A surface that mixes oily and charged side chains across helices and loops poses an awkward chemical problem: a binder gains from burying the nonpolar parts, but pays for any polar group it takes out of water and leaves without a partner. The site here is such a surface, on a DUF2384 domain-containing protein from Deferribacterales, and the binder is an 81-residue minibinder. Every structure and binding effect below is a computer prediction, with nothing measured.

Target sequence, possibly one domain of the protein: MLANREEFLPEHIDPKKLNHVALKSFFNICEKWGIKSYKDQMTLLGLTSKSTFYEWKKNLQGNLSKDTLERISYILGIYKALQILLPYSANEWIKTKNPIFDDRTPLEIMLKGRVADLYIIKRYLDAERGSLYD

Starting binder: MSKEELKKLAKEVKEVFKNADPEEVVKVALELGDKFNLSKVKRFHGRMLALVMLDAIHKLIEKGDYEKAGKVAEEILRRLR

In silico complex, binder last:
Amino acid sequence: MLANREEFLPEHIDPKKLNHVALKSFFNICEKWGIKSYKDQMTLLGLTSKSTFYEWKKNLQGNLSKDTLERISYILGIYKALQILLPYSANEWIKTKNPIFDDRTPLEIMLKGRVADLYIIKRYLDAERGSLYD
Amino acid sequence: MSKEELKKLAKEVKEVFKNADPEEVVKVALELGDKFNLSKVKRFHGRMLALVMLDAIHKLIEKGDYEKAGKVAEEILRRLR
């Protein structure tokens, strides 16, 4: 399984367009999932600067690090998997305690702040998607 | 039954799934997925099964199949309350 999204980017992709789409997607997903806290959103992005965060949110543009782009890639993958698995109950799933995660919610795991935490959730959902395809 | 009444039933189903014995929830969800021919539920075996069943009820409500949505929800409540 390939974990590094950058290996698949064509060399002619405009970095400004990529960063714009990534941020737009991220904030749309936060809206869909009801993640309203700026601290939570910064944690998901791997940001520590509140001023950078609000600049990115206002402009939907910025110089995203590889780490932030990887985080957004995993979050988008999680969102897409949930749209397939639970088109009507995705929000409930991310906020429901789950024995697989030691009775933590998937959102609590995602908010631990590490890229690996996002990957754990994405990998779990990718496996569940595989069980739906015969 | 109205769309609003069905949404109330779906909330009751959600609470019952949350509070019931997880093994009984899985058993009931699989049995009712088969009984009501809910194809996604029937193909699912993991611990997301309660949410997949709830998602199936919401799908029935949104496509206007209120009779089936109500029957599924009421049978879940009958078995797990």

All changes are in the binder. Each variant is built on and compared with the template, meaning the best design so far. Initially that is the starting binder, which the model cannot place on the target with confidence.

R47E+L51R+D55E ranks lower than the template. These changes all fall on the binder's fourth helix, reversing one charge, replacing a leucine with a cation and lengthening an acid. Neither design docks reliably, so there are no contacts to explain the difference.

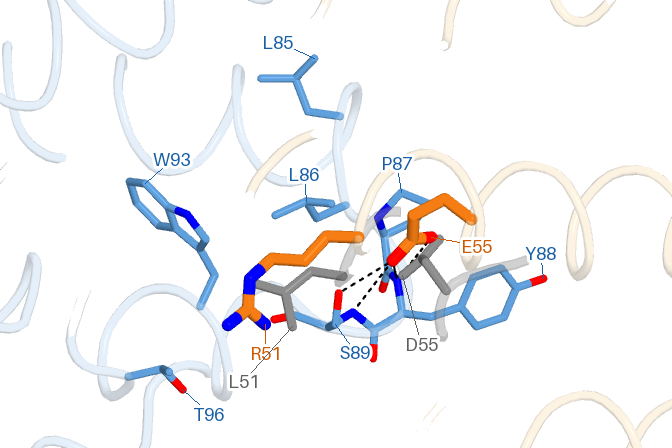
D55E and L51R near target Leu86, Tyr88 and Trp93, with old side chains in gray, new ones in orange and target residues in blue. The close-ups each come from a single predicted structure, whose polar contacts are dashed; the text counts only contacts that most of the models share.

V52N+L54V+D55S is predicted to bind worse. It makes position 52 polar and shortens two nearby side chains on the same helix. The binding mode stays uncertain, which leaves the cause open.

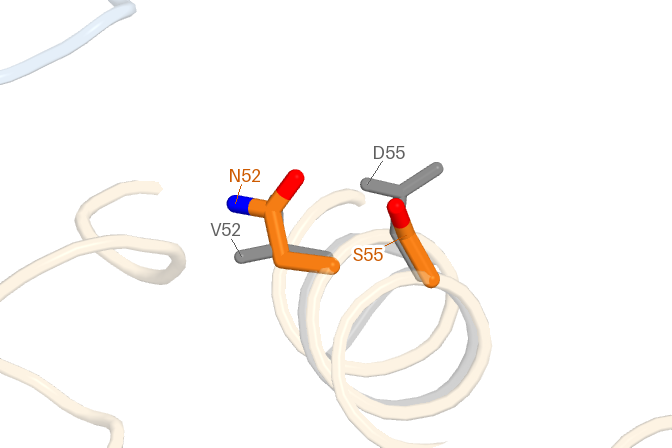
D55S and V52N, with the old binder laid onto the new pose and no target residue close enough to draw.

With L51F+V52K, computed binding goes up sharply, and this variant becomes the template. There is now a credible complex. Binder Phe51 sits against target Leu86, Ser89, Glu92, Trp93 and Thr96, while binder Lys52 lies along target Leu86 and hydrogen bonds to the backbone of Leu85. A broad aromatic ring plausibly covers this patch better than leucine, and lysine offers both a greasy stem and a donor for a backbone carbonyl. The two changes arrive together, so they share the credit.

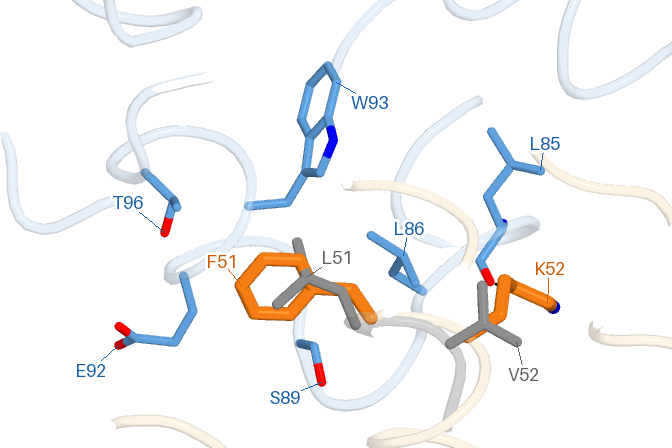
L51F and V52K beside target Leu85, Leu86, Glu92, Trp93 and Thr96.

F44M+R47M+L54S is expected to be a weaker binder. In the loop before the fourth helix, Phe44 touches target Leu85, Glu128, Ser131 and Leu132, whereas methionine keeps only Glu128 and Leu132. Binder Arg47 rests on target Thr96 and Asn98 and hydrogen bonds to the Lys97 backbone, but Met47 retains just Asn98. Position 54 grazes target Ser89 either way. Binder Lys18 also loses its salt bridge to target Glu92 and its contact with Thr96, so the drop may reflect several small losses.

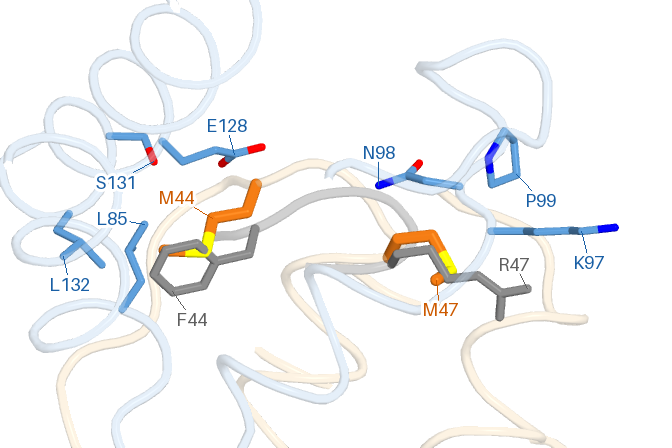
R47M and F44M with target Leu85, Lys97, Asn98, Glu128 and Leu132.

R43K+F44H+E62D ranks higher and takes over as the template. Binder His44 stays against target Leu132 and, though it touches fewer residues than phenylalanine, adds a hydrogen bond to Glu128. The shorter acid at 62 keeps its contact with target Tyr88 and now hydrogen bonds to it too. At the end of the third helix, Lys43 only brushes target Ser131 and Asp134, giving up the bond that Arg43 made to Ser131 through its own backbone. The new polar pairings probably outweigh the losses, though neither is tested alone.

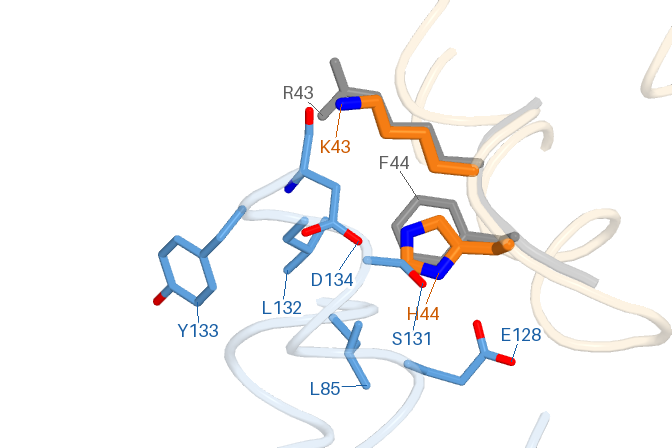
F44H and R43K near target Glu128, Ser131, Leu132 and Asp134.

H44I+D55G sends computed binding far down, and no dependable complex remains. Isoleucine cannot reproduce the histidine's bond to target Glu128. Glycine removes a well-connected side chain: binder Asp55 nestles against target Leu86 and Tyr88, hydrogen bonding to the backbone of Tyr88 and Ser89 and to the Ser89 side chain. A carboxylate suits a loop presenting such donors, and glycine also tends to destabilize a helix.

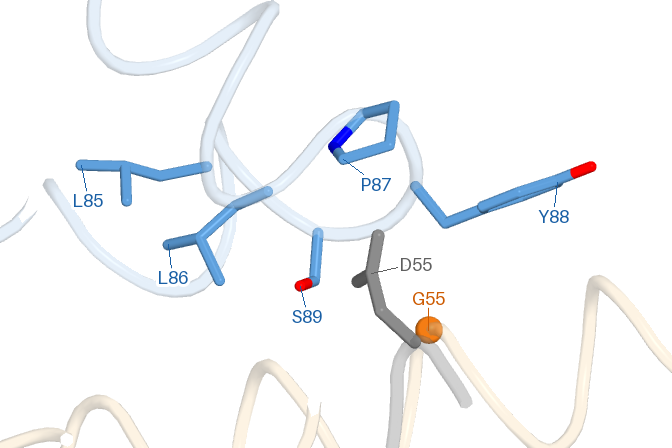
D55G next to the target stretch from Leu85 to Ser89.

M48I+D62S is predicted to bind much worse. Binder Met48, on the fourth helix, reaches target Leu85, Leu86, Trp93 and Glu128. Isoleucine keeps the latter two and picks up Tyr124, but loses both leucines, perhaps because it is shorter and branches near the backbone. Ser62 still hydrogen bonds to target Tyr88 but no longer packs against it. Elsewhere, binder His45 and Lys52 gain contacts, while the Lys18 salt bridge and the Arg47 contact with target Thr96 disappear.

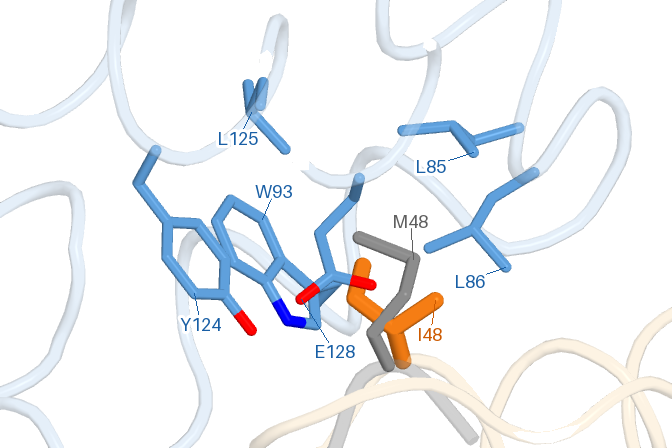
M48I among target Leu85, Leu86, Trp93, Tyr124 and Glu128.

D55G+K59I ranks far lower, and the model can no longer settle on a placement. Binder Lys59 only skims target Tyr88 in the template, so the loss of Asp55 and its hydrogen bonds is the likelier cause. That reading fits the earlier Gly55 variant, which kept Lys59.

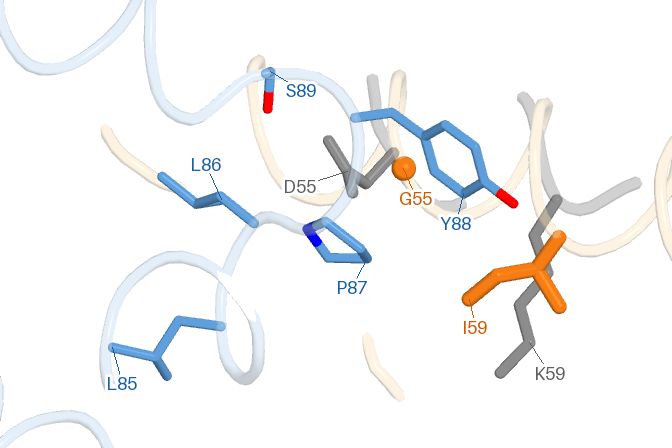
D55G and K59I alongside target Leu86, Pro87, Tyr88 and Ser89.

For H44F+F51L, computed binding falls steeply. Both changes restore starting residues, removing the histidine's bond to target Glu128 and the ring against target Leu86 and Trp93, and the docking becomes unreliable. Phe44 was compatible with a well-defined complex in an earlier template, so suspicion falls mainly on Leu51.

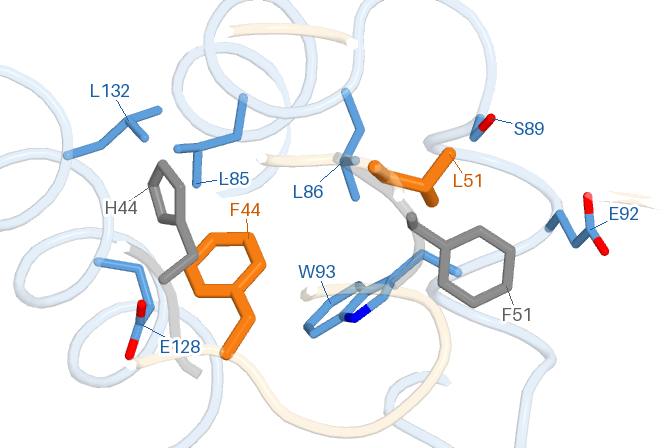
F51L and H44F with target Leu86, Trp93, Glu128 and Leu132.

K18R+L54A+D55T is expected to be a far weaker binder, and it has no trustworthy pose. On the first helix, arginine could in principle keep the salt bridge from Lys18 to target Glu92, and binder Leu54 has only a glancing contact with Ser89 to lose. Threonine at 55 looks more costly, since its branched, neutral side chain is a poor substitute for a carboxylate accepting several hydrogen bonds.

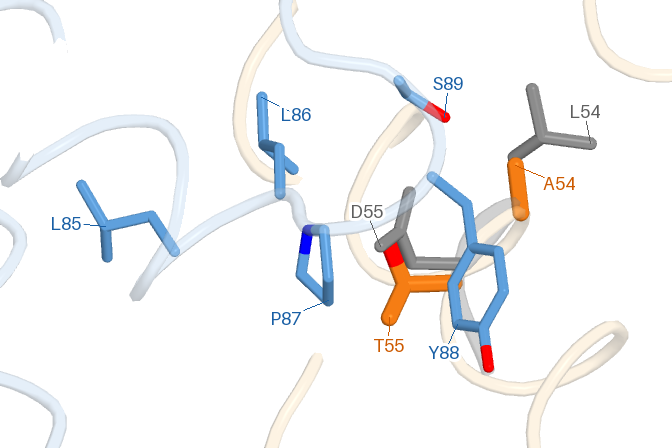
D55T and L54A near target Leu86, Tyr88 and Ser89.

M48R+F51Y+D55F also ranks far lower, with no convincing complex. It brings a charge to where Met48 meets the target's leucines and tryptophan, adds a hydroxyl to the ring at 51, and swaps the acid at 55 for a ring that cannot make its bonds. Any of these could hurt, so the result says little about tyrosine alone.

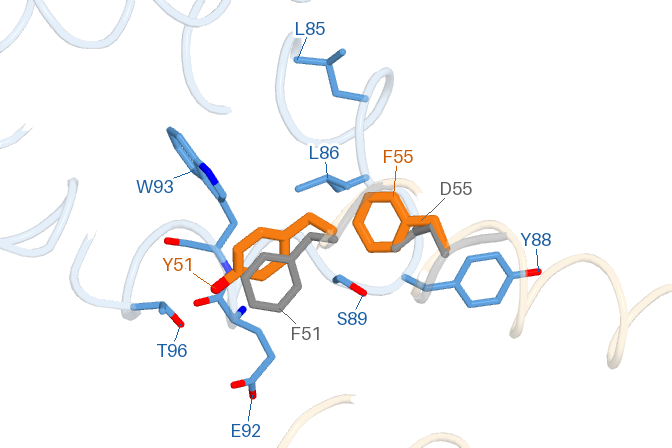
F51Y and D55F, with the variant laid onto the earlier pose, beside target Leu86, Tyr88, Ser89 and Trp93.

D55E+D62Y is predicted to bind much worse. Glu55 keeps the aspartate's hydrogen bonds to the target loop and even adds a contact with Pro87. Binder Tyr62, however, hardly reaches target Tyr88, losing the hydrogen bond and packing of Asp62, and binder Lys52 comes away from Leu86. The longer acid may nudge the helix out of position, but the contacts do not fully explain so large a drop.

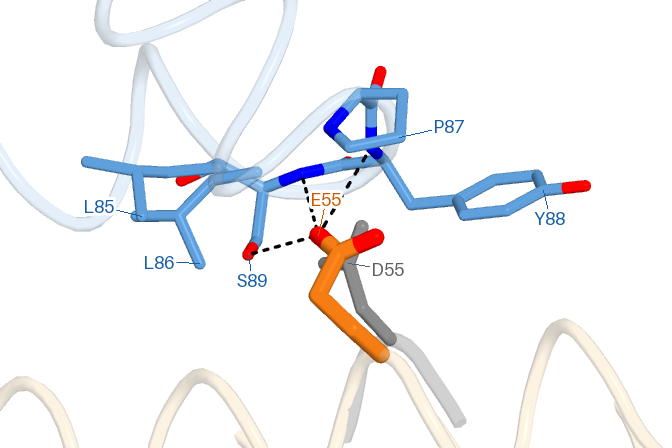
D55E against target Leu86, Pro87, Tyr88 and Ser89.

K43R+M48F brings a large fall in computed binding. Arg43 makes only a faint contact with target Ser131 and loses the lysine's touch on Asp134. Phe48 keeps all the methionine's partners and adds target Leu125, while binder His45 loses a hydrogen bond to Glu128. Since an earlier template carried Arg43, the rigid ring may be the poorer fit, although the contacts alone would not suggest it.

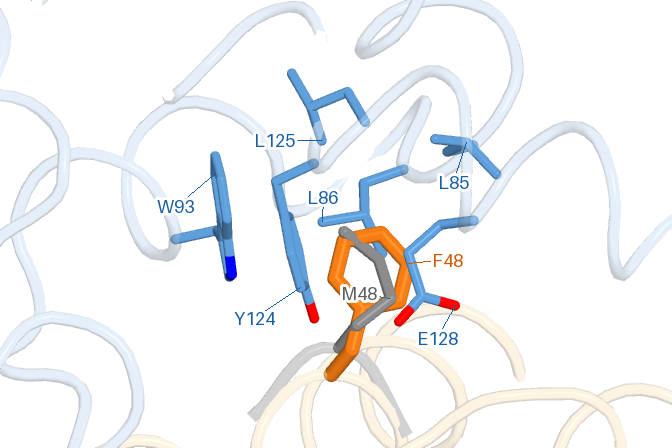
M48F surrounded by target Leu85, Leu86, Trp93, Leu125 and Glu128.

K14L+K18E+R47Y is expected to be a stronger binder and becomes the template. Both first-helix lysines give up their salt bridges to target Glu92. In their place, Leu14 lies against target Glu92 and Thr96, and Glu18 against Thr96. Binder Tyr47 trades the arginine's contacts with target Thr96, Lys97 and Asn98 for packing on Pro99, a natural partner for an aromatic ring.

The rest of the interface adjusts. Binder Leu54 meets target Glu92 and Asp55 engages Ser89 more closely, while Met48 leaves Leu85, Phe51 leaves Ser89 and His45 loses its bond to Glu128. Exposed salt bridges often contribute little, so better nonpolar packing could account for the gain, though no single change can claim it.

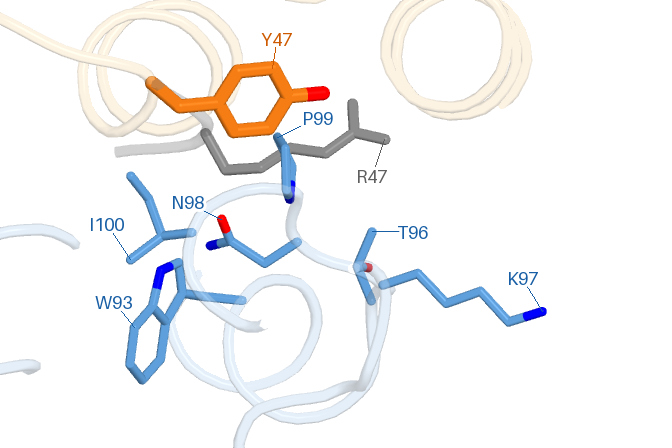
R47Y near target Thr96, Lys97, Asn98 and Pro99.

K43I+K52Q+L54M ranks far below this template. Position 43 moves from target Asp134 to Leu132, forfeiting a potentially favorable charge pairing. Gln52 preserves the hydrogen bond to the target's Leu85 backbone but loses the packing on Leu86, and Met54 touches Glu92 as leucine did. Binder Phe51 gains target Glu92, but Leu14 and Glu18 lose their contacts, suggesting that the first helix no longer seats properly.

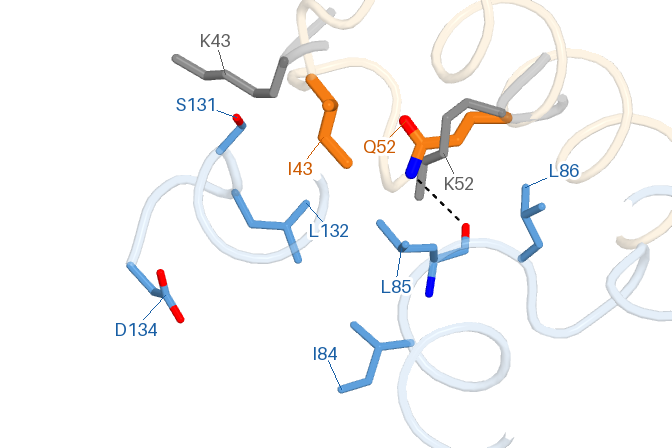
K52Q and K43I with target Leu85, Leu86, Leu132 and Asp134.

With F51L+D55Q, computed binding goes down heavily, and the binder shifts on the target. Leu51 keeps target Leu86 but exchanges Trp93 and Thr96 for Tyr124 and Glu128. Gln55 merely touches target Leu85, with none of the aspartate's hydrogen bonds. Binder Met48 loses Leu86 and Trp93, and Lys52 loses its backbone partner. New contacts from binder Lys7 to target Tyr88 and from Lys11 to Glu92 do not compensate, which suggests that the ring and the acid together help set the orientation.

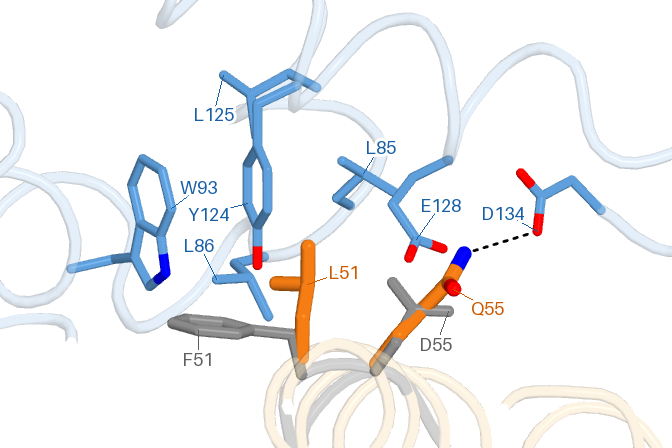
F51L and D55Q, with the old binder laid onto the new pose, near target Leu85, Leu86, Trp93, Tyr124 and Glu128.

The best design overall carries L51F+V52K, R43K+F44H+E62D and K14L+K18E+R47Y. It ranks far above the starting binder and has a confidently predicted interface.

Final binder: MSKEELKKLAKEVLEVFENADPEEVVKVALELGDKFNLSKVKKHHGYMLAFKMLDAIHKLIDKGDYEKAGKVAEEILRRLR

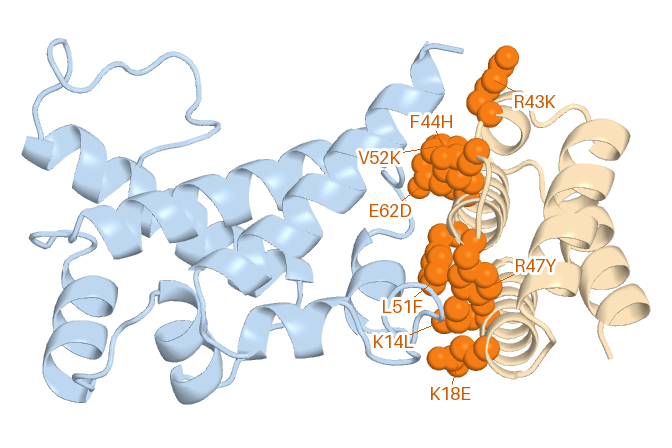
The whole final complex, with the target in pale blue, the binder in pale orange and side chains that differ from the start as orange spheres.

For this target, the predictions favor a helix that covers its Leu86 and Trp93 with a phenylalanine at binder position 51 and a flexible methionine at 48. Beside them, they favor Lys52 bonding to the target's Leu85 backbone and Asp55 gripping the loop at Tyr88 and Ser89. Around that core, the preferred binder has His44 paired with target Glu128, Lys43 near Asp134, a short acid at 62 by Tyr88, Tyr47 on Pro99, and Leu14 and Glu18 against Thr96. Salt bridges to target Glu92 appear dispensable.

The predictions argue against leucine at 51, branched, aromatic or charged replacements at 48, and giving up aspartate at 55, although each was tested only alongside other changes. They also caution against choosing a side chain just because it touches more of the target, since variants that add contacts at 48 or 55 can still rank far lower.